The target is a DUF7693 domain-containing protein from Pseudomonas.

Target sequence: MTPTGETLFLQTNPPTQPRPALSAREVCQILRDAALQTRHLQCLDTRSPVQVDIEGWRLTLDFDGKHLRHCQSCVCPAGREGLFEDWQRYGTDPVSLLSTWELAQIERLLSEGCRST

Starting minibinder sequence: SSEKELKEEEEFFESFANYLIDKLRESGEYSDKNIKRLIRREYKRKKRNFKEEFPDLFSKEAKEAFINALFKEVRDELKNQ

The predicted pose of the binder on its target:
């Protein structure tokens, strides 16, 4: 072990550089795109918490069948992750950044897309 | 109700305008010509998706007024840089 050789330690034990976590604004933008139907939202799991795919972005959403409360987590196509616990450290949440109309559109998409007929 | 419908139209307008502002800031192309070109392209896409929800906004009679309102909102916001 070479505690004074930080370069050697990093070379012999690399994760690749940690990818930055997803910000609440990045995830909010994906939700905004879905609300405006610029991107397609598909429901993957209809039970709470709901899982959706928005063109490769995987989101776990606290949706009770009528109201969307917050985004619990998101993984982007490149593998970067965002977690509700981390966003709350900055007093933000992707869902809270949506306008009332945008939120209502996501709730409608979830209600229609996650409901069996 | 007409109050709920008007509020929904206003919030849709604001969401649409904010999307346009974000696209223009990403591209850095703020000329009036480029703003109008983007707005007309996105109007056509949004009409396809939202005409049933907002038939009056996307009528042939309202088209130019709606595009002009978006242009003014977007340009005014970009001029505050």
């Amino acid at each position: 072990m070479t505690p004074t050789g930080e370069t050697l330690f990093l070379q012999t034990n690399p994760p690749t550089q940690p990818r930055p976590a997803l910000s609440a604004r990045e995830v909010c933008q994906i939700l905004r795109d879905a609300a405006l139907q610029t991107r397609h939202l598909q429901c993957l799991d209809t039970r709470s918490p709901v899982q959706v795919d928005i063109e490769g972005w995987r989101l776990t959403l606290d949706f009770d069948g009528k109201h969307l409360r917050h985004c619990q987590s998101c993984v982007c196509p490149a593998g970067r992750e965002g977690l509700f616990e981390d966003w709350q450290r900055y007093g933000t949440d992707p869902v809270s950044l949506l306008s009332t109309w945008e939120l209502a559109q996501i709730e409608r998409l979830l209600s229609e897309g996650c409901r069996s007929t | 109700s007409s109050e709920k419908e008007l509020k929904e139209e206003e919030e849709f307008f604001e969401s649409f305008a904010n999307y346009l502002i974000d696209k223009l800031r990403e591209s850095g192309e703020y000329s009036d010509k480029n703003i109008k070109r983007l707005i007309r392209r996105e109007y056509k896409r949004k009409k396809r998706n939202f005409k049933e929800e907002f038939p009056d906004l996307f009528s042939k009679e309202a088209k130019e007024a709606f595009i002009n309102a978006l242009f003014k909102e977007v340009r005014d916001e970009l001029k505050n840089q």

All structures and outcomes described here are computed predictions, not measurements.

The first mutant, carrying the binder edits E11M and F50N, comes out behind the starting design in the prediction. Originally, Glu11 in binder helix 1 lies against target Trp101 and hydrogen-bonds to its backbone, while Phe50 in helix 2 covers target Leu36, Gln37 and Trp101. Methionine cannot keep that bond and asparagine offers little nonpolar surface, which may be why the mutant cannot be placed reliably.

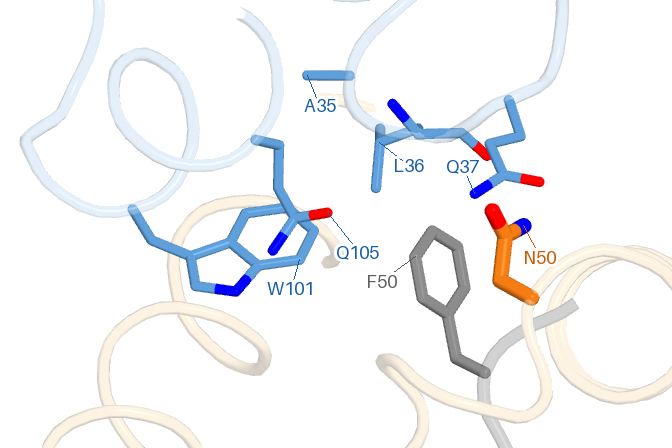
F50N is overlaid on the earlier pose near target Leu36, Gln37 and Trp101, with the old side chain gray, the new one orange and target residues blue. In every panel, a dashed line is a polar contact in that particular model; the text follows the consensus of the predictions, so the two can differ.

E8R, E11L and E53N together also fall behind the start. Binder Glu8 only grazes target Trp101, but Glu53 hydrogen-bonds to target Trp101 and Gln105 and forms a salt bridge with target Arg108. The new pose is uncertain; losing the carboxylates at positions 11 and 53 is a plausible cause.

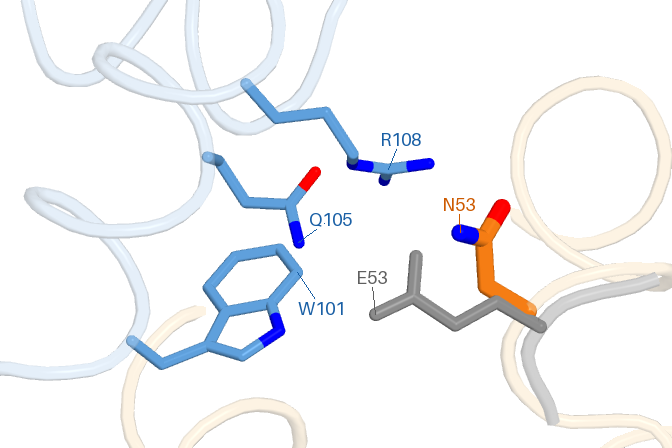
E53N is overlaid on the earlier pose beside target Trp101, Gln105 and Arg108.

With Y19L, D22Y and E53L, the mutant trails the start. Binder Tyr19 originally rests on target Leu36, and Asp22 just reaches target Gln29. Leucine cannot supply the polar bonds of Glu53, but without a dependable pose the three effects remain unresolved.

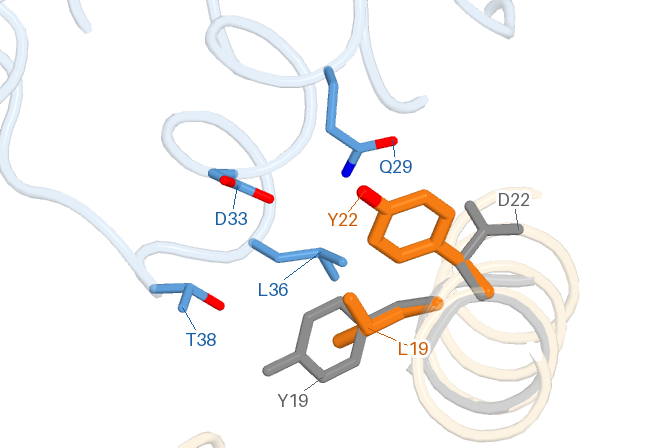
Y19L and D22Y are overlaid on the earlier pose near target Gln29, Asp33, Leu36 and Thr38.

The prediction puts F12Y with F50Y behind the start. Both binder phenylalanines lie against target Leu36 and Trp101, and the mutant has no well-defined placement. Each edit adds only a hydroxyl, suggesting that at least one site lacks room or a polar partner for it.

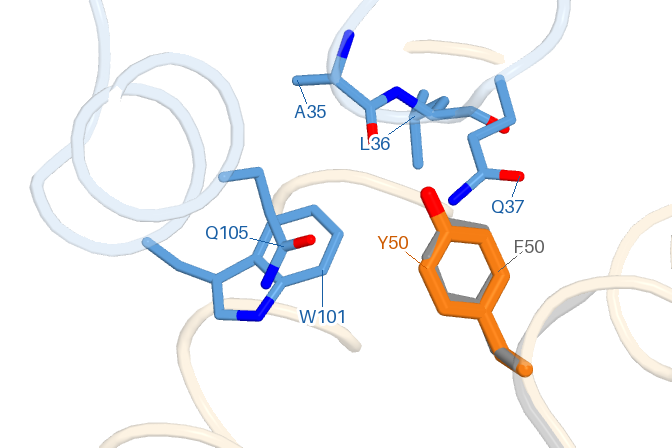
F50Y is overlaid on the earlier pose beside target Leu36, Gln37 and Trp101.

The mutant with E26K and K46L comes out far ahead and becomes the current lead. In binder helix 2, Leu46 only brushes target Leu36 and Thr38, whereas lysine leaned on that leucine. However, neighboring Arg45 now lies against target Thr38 and hydrogen-bonds to its backbone, and binder Asp22 settles against target Gln29. These indirect gains may underlie the improvement. Lys26, replacing a glutamate with no stable contact, approaches target Arg39, a pairing of like charges that offers no obvious benefit.

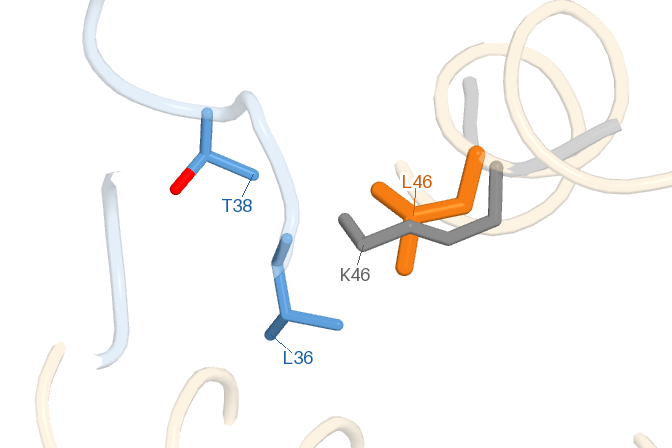
K46L is shown with target Leu36 and Thr38.

Combining E8L, K26E and K60E leaves the design far behind the current lead. Binder position 8 meets target Trp101 as either residue, Glu26 and Glu60 make no stable contact, and Glu11 gains contact with target Thr100. The contacts do not explain the loss, although the two charge reversals could alter longer-range electrostatics or helix stability.

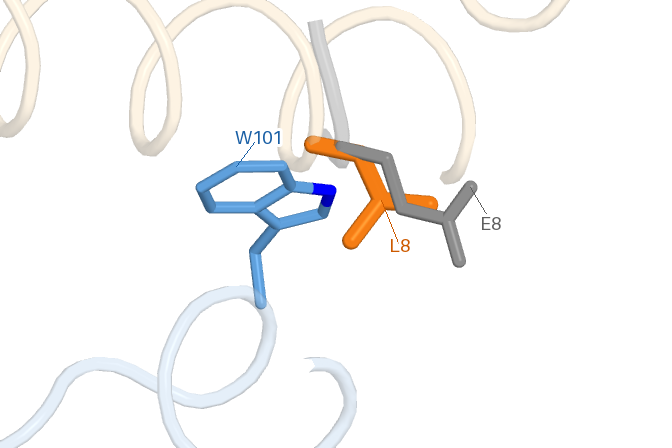
E8L is shown with target Trp101.

F16Y paired with F54H lands far behind. Binder position 16 skims target Leu36 before and after. In the loop after helix 2, histidine trades the packing of Phe54 against target Trp101 for a hydrogen bond. Binder Asp22 also loses its packing with target Gln29, and Arg45 its bond to target Thr38, hinting at a wider shift of the interface.

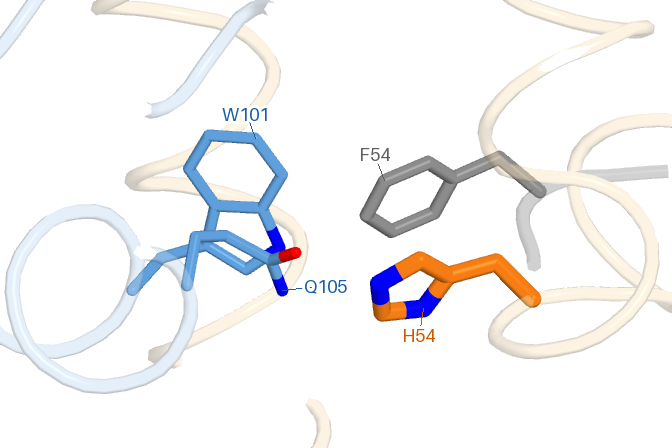
F54H is shown with target Trp101 and Gln105.

Y19M and K23R move the design ahead, and both are carried forward. Binder Met19 keeps the tyrosine's contact with target Leu36 but not with target Thr38, which Arg23 now touches lightly where lysine had no stable partner. Binder Ser15 and Asn18 both gain contact with target Arg32, perhaps because the flexible methionine lets helix 1 settle differently.

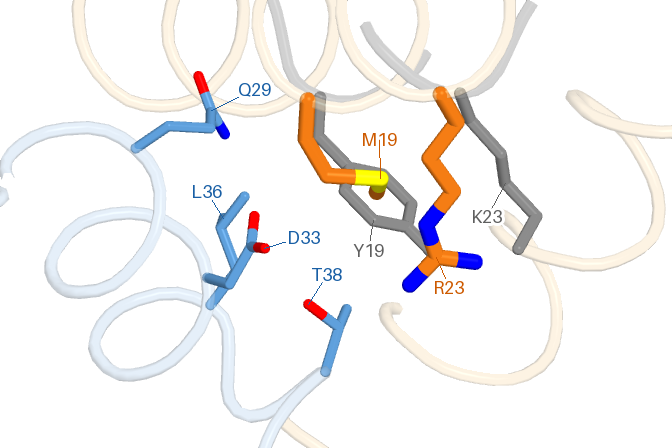
Y19M and K23R are shown with target Gln29, Asp33, Leu36 and Thr38.

A mutant bearing S15N and N18Q comes out far behind the current lead. Binder Ser15 fits among target Arg32, Leu36 and Glu102, hydrogen-bonding to the glutamate, while Asn18 adjoins target Arg32. The mutant has no reliable pose, possibly because asparagine crowds a space suited to serine.

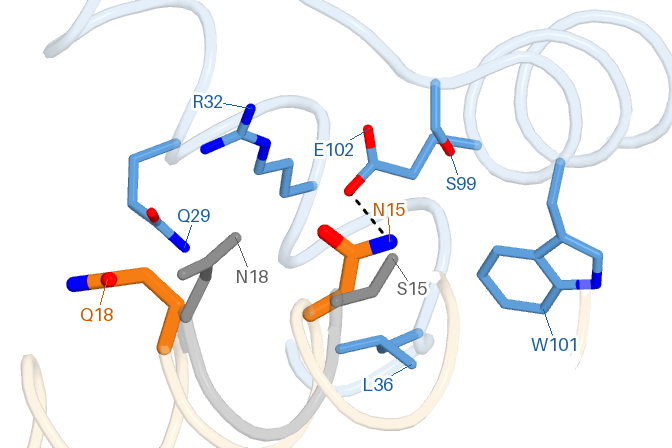
S15N and N18Q are shown with target Arg32, Leu36 and Glu102.

R45Y with F50S drops far behind in the prediction. The edits remove the arginine bonded to the backbone of target Thr38 and the ring spanning target Leu36, Gln37 and Trp101. No placement is trustworthy, and serine probably leaves much of that surface uncovered.

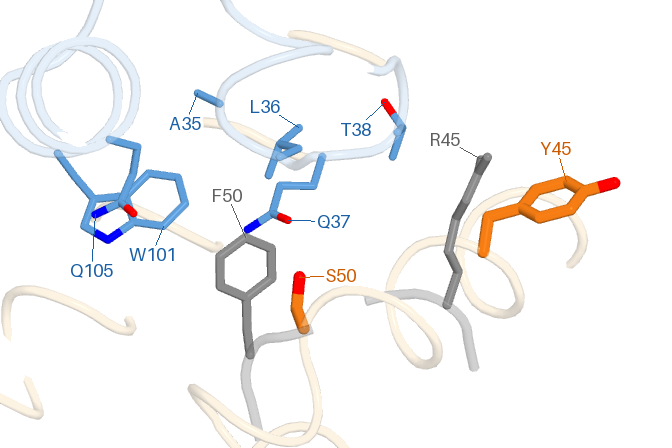
R45Y and F50S are shown with target Leu36, Gln37, Thr38 and Trp101.

Introducing L46P and F54L puts the design far behind. Binder Leu46 has only marginal contact with the target, but proline could disrupt helix 2, and Leu54 lacks the flat ring that met target Trp101. Either could account for the poorly defined complex.

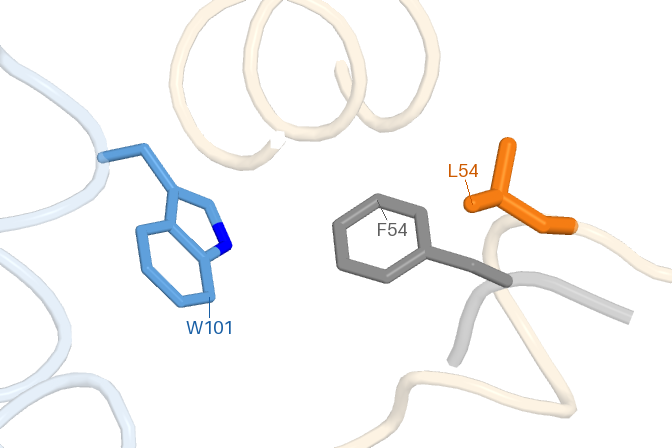
F54L is overlaid on the earlier pose beside target Trp101.

The R45K and N49H mutant comes out behind. Binder His49 meets target Gln37 more fully than asparagine did, but Phe50 loses its contact there. Lys45 keeps the arginine's charge yet neither packs against target Thr38 nor bonds to it, suggesting that reach and hydrogen-bond geometry matter beyond charge alone.

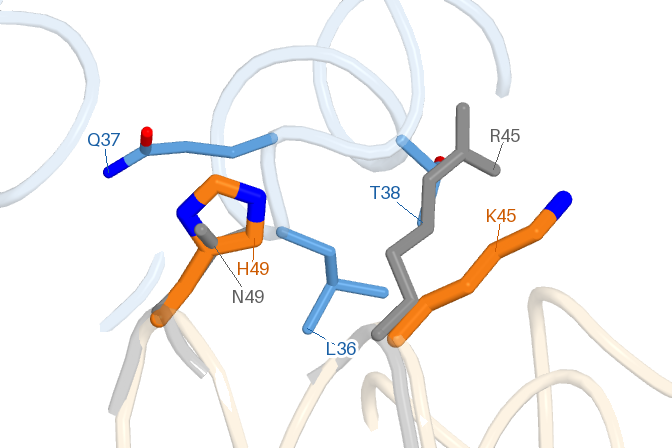
R45K and N49H are shown with target Leu36, Gln37 and Thr38.

Together, F12M, L46F and E53I fall far behind. They remove a binder ring that bridges target Leu36 and Trp101, add bulk at lightly engaged position 46, and eliminate the glutamate bonded to target Trp101. The pose is too uncertain to show which matters most.

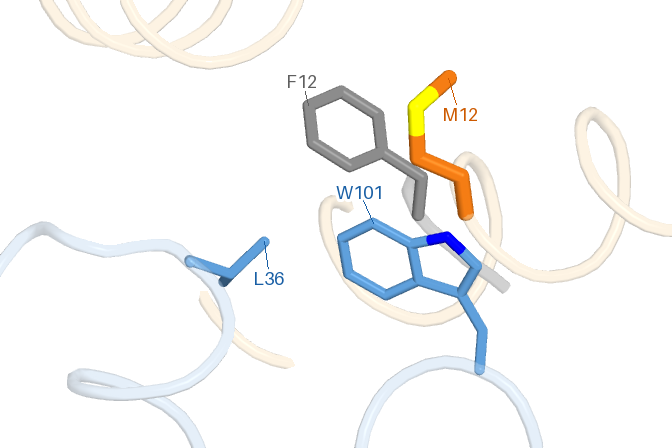
F12M is shown with target Leu36 and Trp101.

For E11A with F54E, the prediction is far behind the current lead. Binder Ala11 still touches target Trp101 but lacks the backbone hydrogen bond, and Glu54 scarcely reaches the tryptophan that Phe54 covered. Binder Glu8 and Phe12 lose contact with target Trp101 and Leu36, respectively. New hydrogen bonds from binder Ser15 and Arg45 apparently do not compensate.

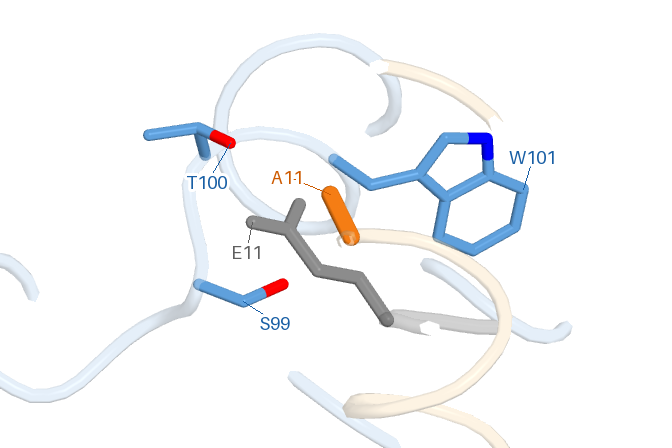
E11A is shown with target Ser99, Thr100 and Trp101.

E11D, F16N and F50Y leave the mutant far behind, with no dependable pose. Aspartate may be too short to reach the backbone of target Trp101, and tyrosine again adds a hydroxyl at position 50. Binder Phe16 hardly contacts target Leu36, but could support the binder's own fold.

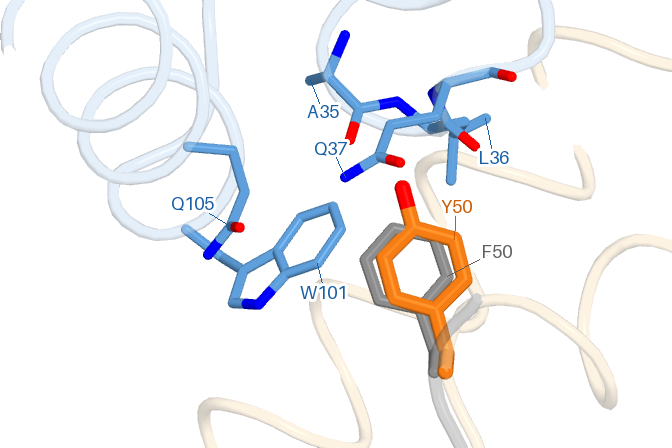
F50Y is overlaid on the earlier pose near target Leu36, Gln37 and Trp101.

The pair N49S and F50L comes out far behind. Binder Asn49 only grazes target Leu36 and Gln37, whereas Phe50 lies against both and against target Trp101. The mutant cannot be positioned with confidence, hinting that hydrophobicity alone is insufficient at position 50.

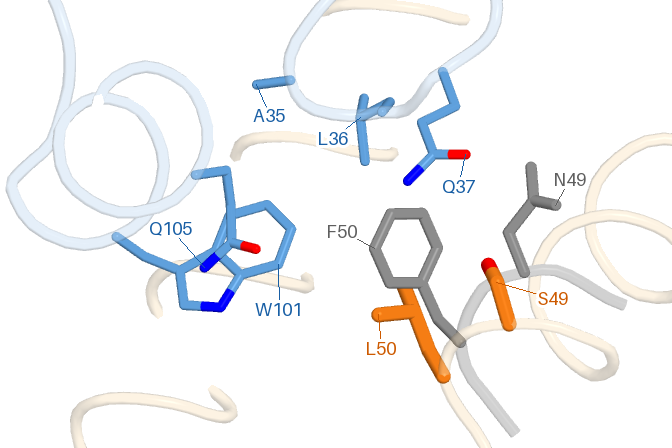
N49S and F50L are shown with target Leu36, Gln37 and Trp101.

With E11P and F50M, the design trails by a wide margin. Binder Met50 keeps the phenylalanine's partners, and Pro11 still touches target Trp101, but the backbone hydrogen bond is gone and proline may distort helix 1. Binder Asp22 gains a hydrogen bond to target Gln29 and a salt bridge with target Arg32, without rescuing the mutant.

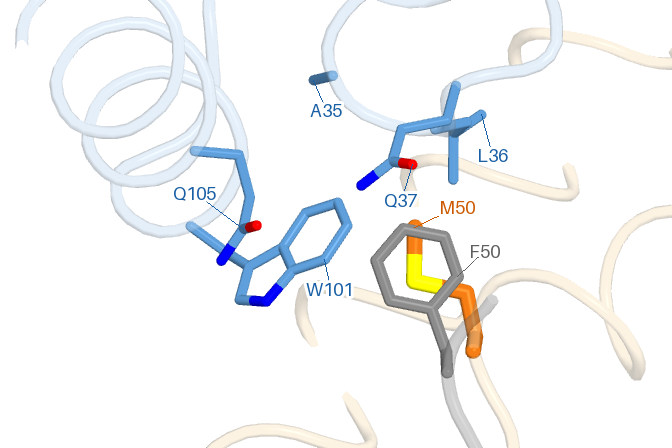
F50M is shown with target Leu36, Gln37 and Trp101.

K4E, E8L and N18L come out ahead, making this mutant the current lead. Binder position 4 has no stable target contact either way. Leu8 and Leu18 retain their predecessors' partners, target Trp101 and Arg32, and Ser15 gains contact with the tryptophan. Leucine plausibly suits both the indole ring and the arginine's aliphatic stem. Since E8L also appeared in a mutant that fell far behind, the accompanying edits seem to matter.

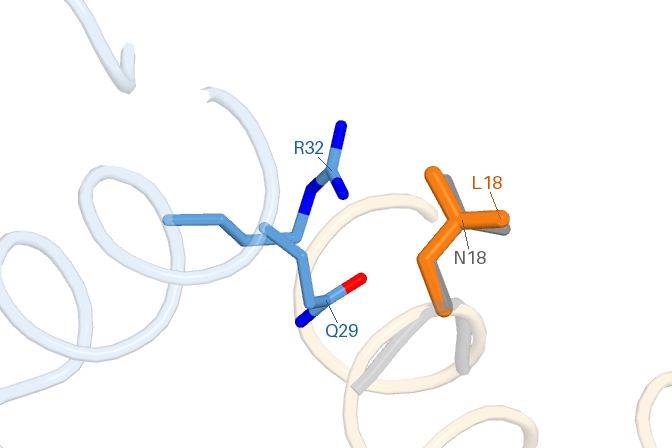
N18L is shown with target Gln29 and Arg32.

This mutant is the best design overall, far ahead of the start and with a confidently predicted interface. It carries K4E, E8L, N18L, Y19M, K23R, E26K and K46L.

Final sequence: SSEEELKLEEEFFESFALMLIDRLRKSGEYSDKNIKRLIRREYKRLKRNFKEEFPDLFSKEAKEAFINALFKEVRDELKNQ

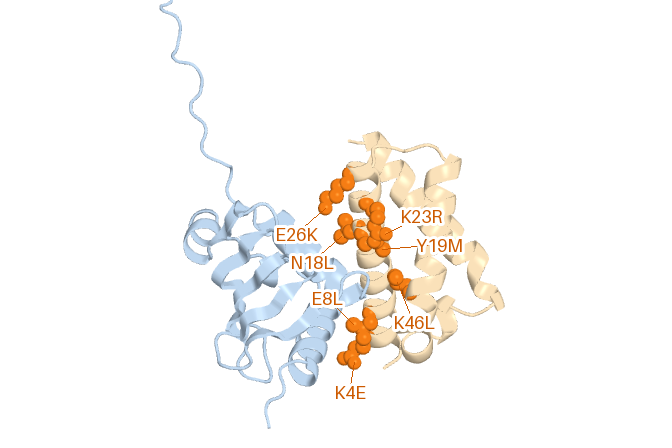
The final complex is shown with the target pale blue, the binder pale orange and side chains that differ from the start as orange spheres.

The predictions favor a binder that surrounds target Leu36 and Trp101 with nonpolar side chains: phenylalanines at binder positions 12, 50 and 54, flanked by Leu8 and Met19. They also favor well-placed polar groups, with binder Glu11 reaching the backbone of target Thr100 and Trp101, a small Ser15 bonding to target Glu102, and Glu53 bonding to target Trp101. Toward the edge, binder Leu18, Asp22 and Arg45 lie against target Arg32, Gln29 and Thr38, respectively. Lys26 and Leu46 are favored as a pair, though their own contacts do not explain why.

Because every mutant combines edits, these individual preferences are inferences. On that basis, the predictions favor refining the periphery while avoiding polar or nonaromatic replacements for the three phenylalanines, loss of the glutamates at 11 and 53, extra bulk at 15, and proline within the contacting helices.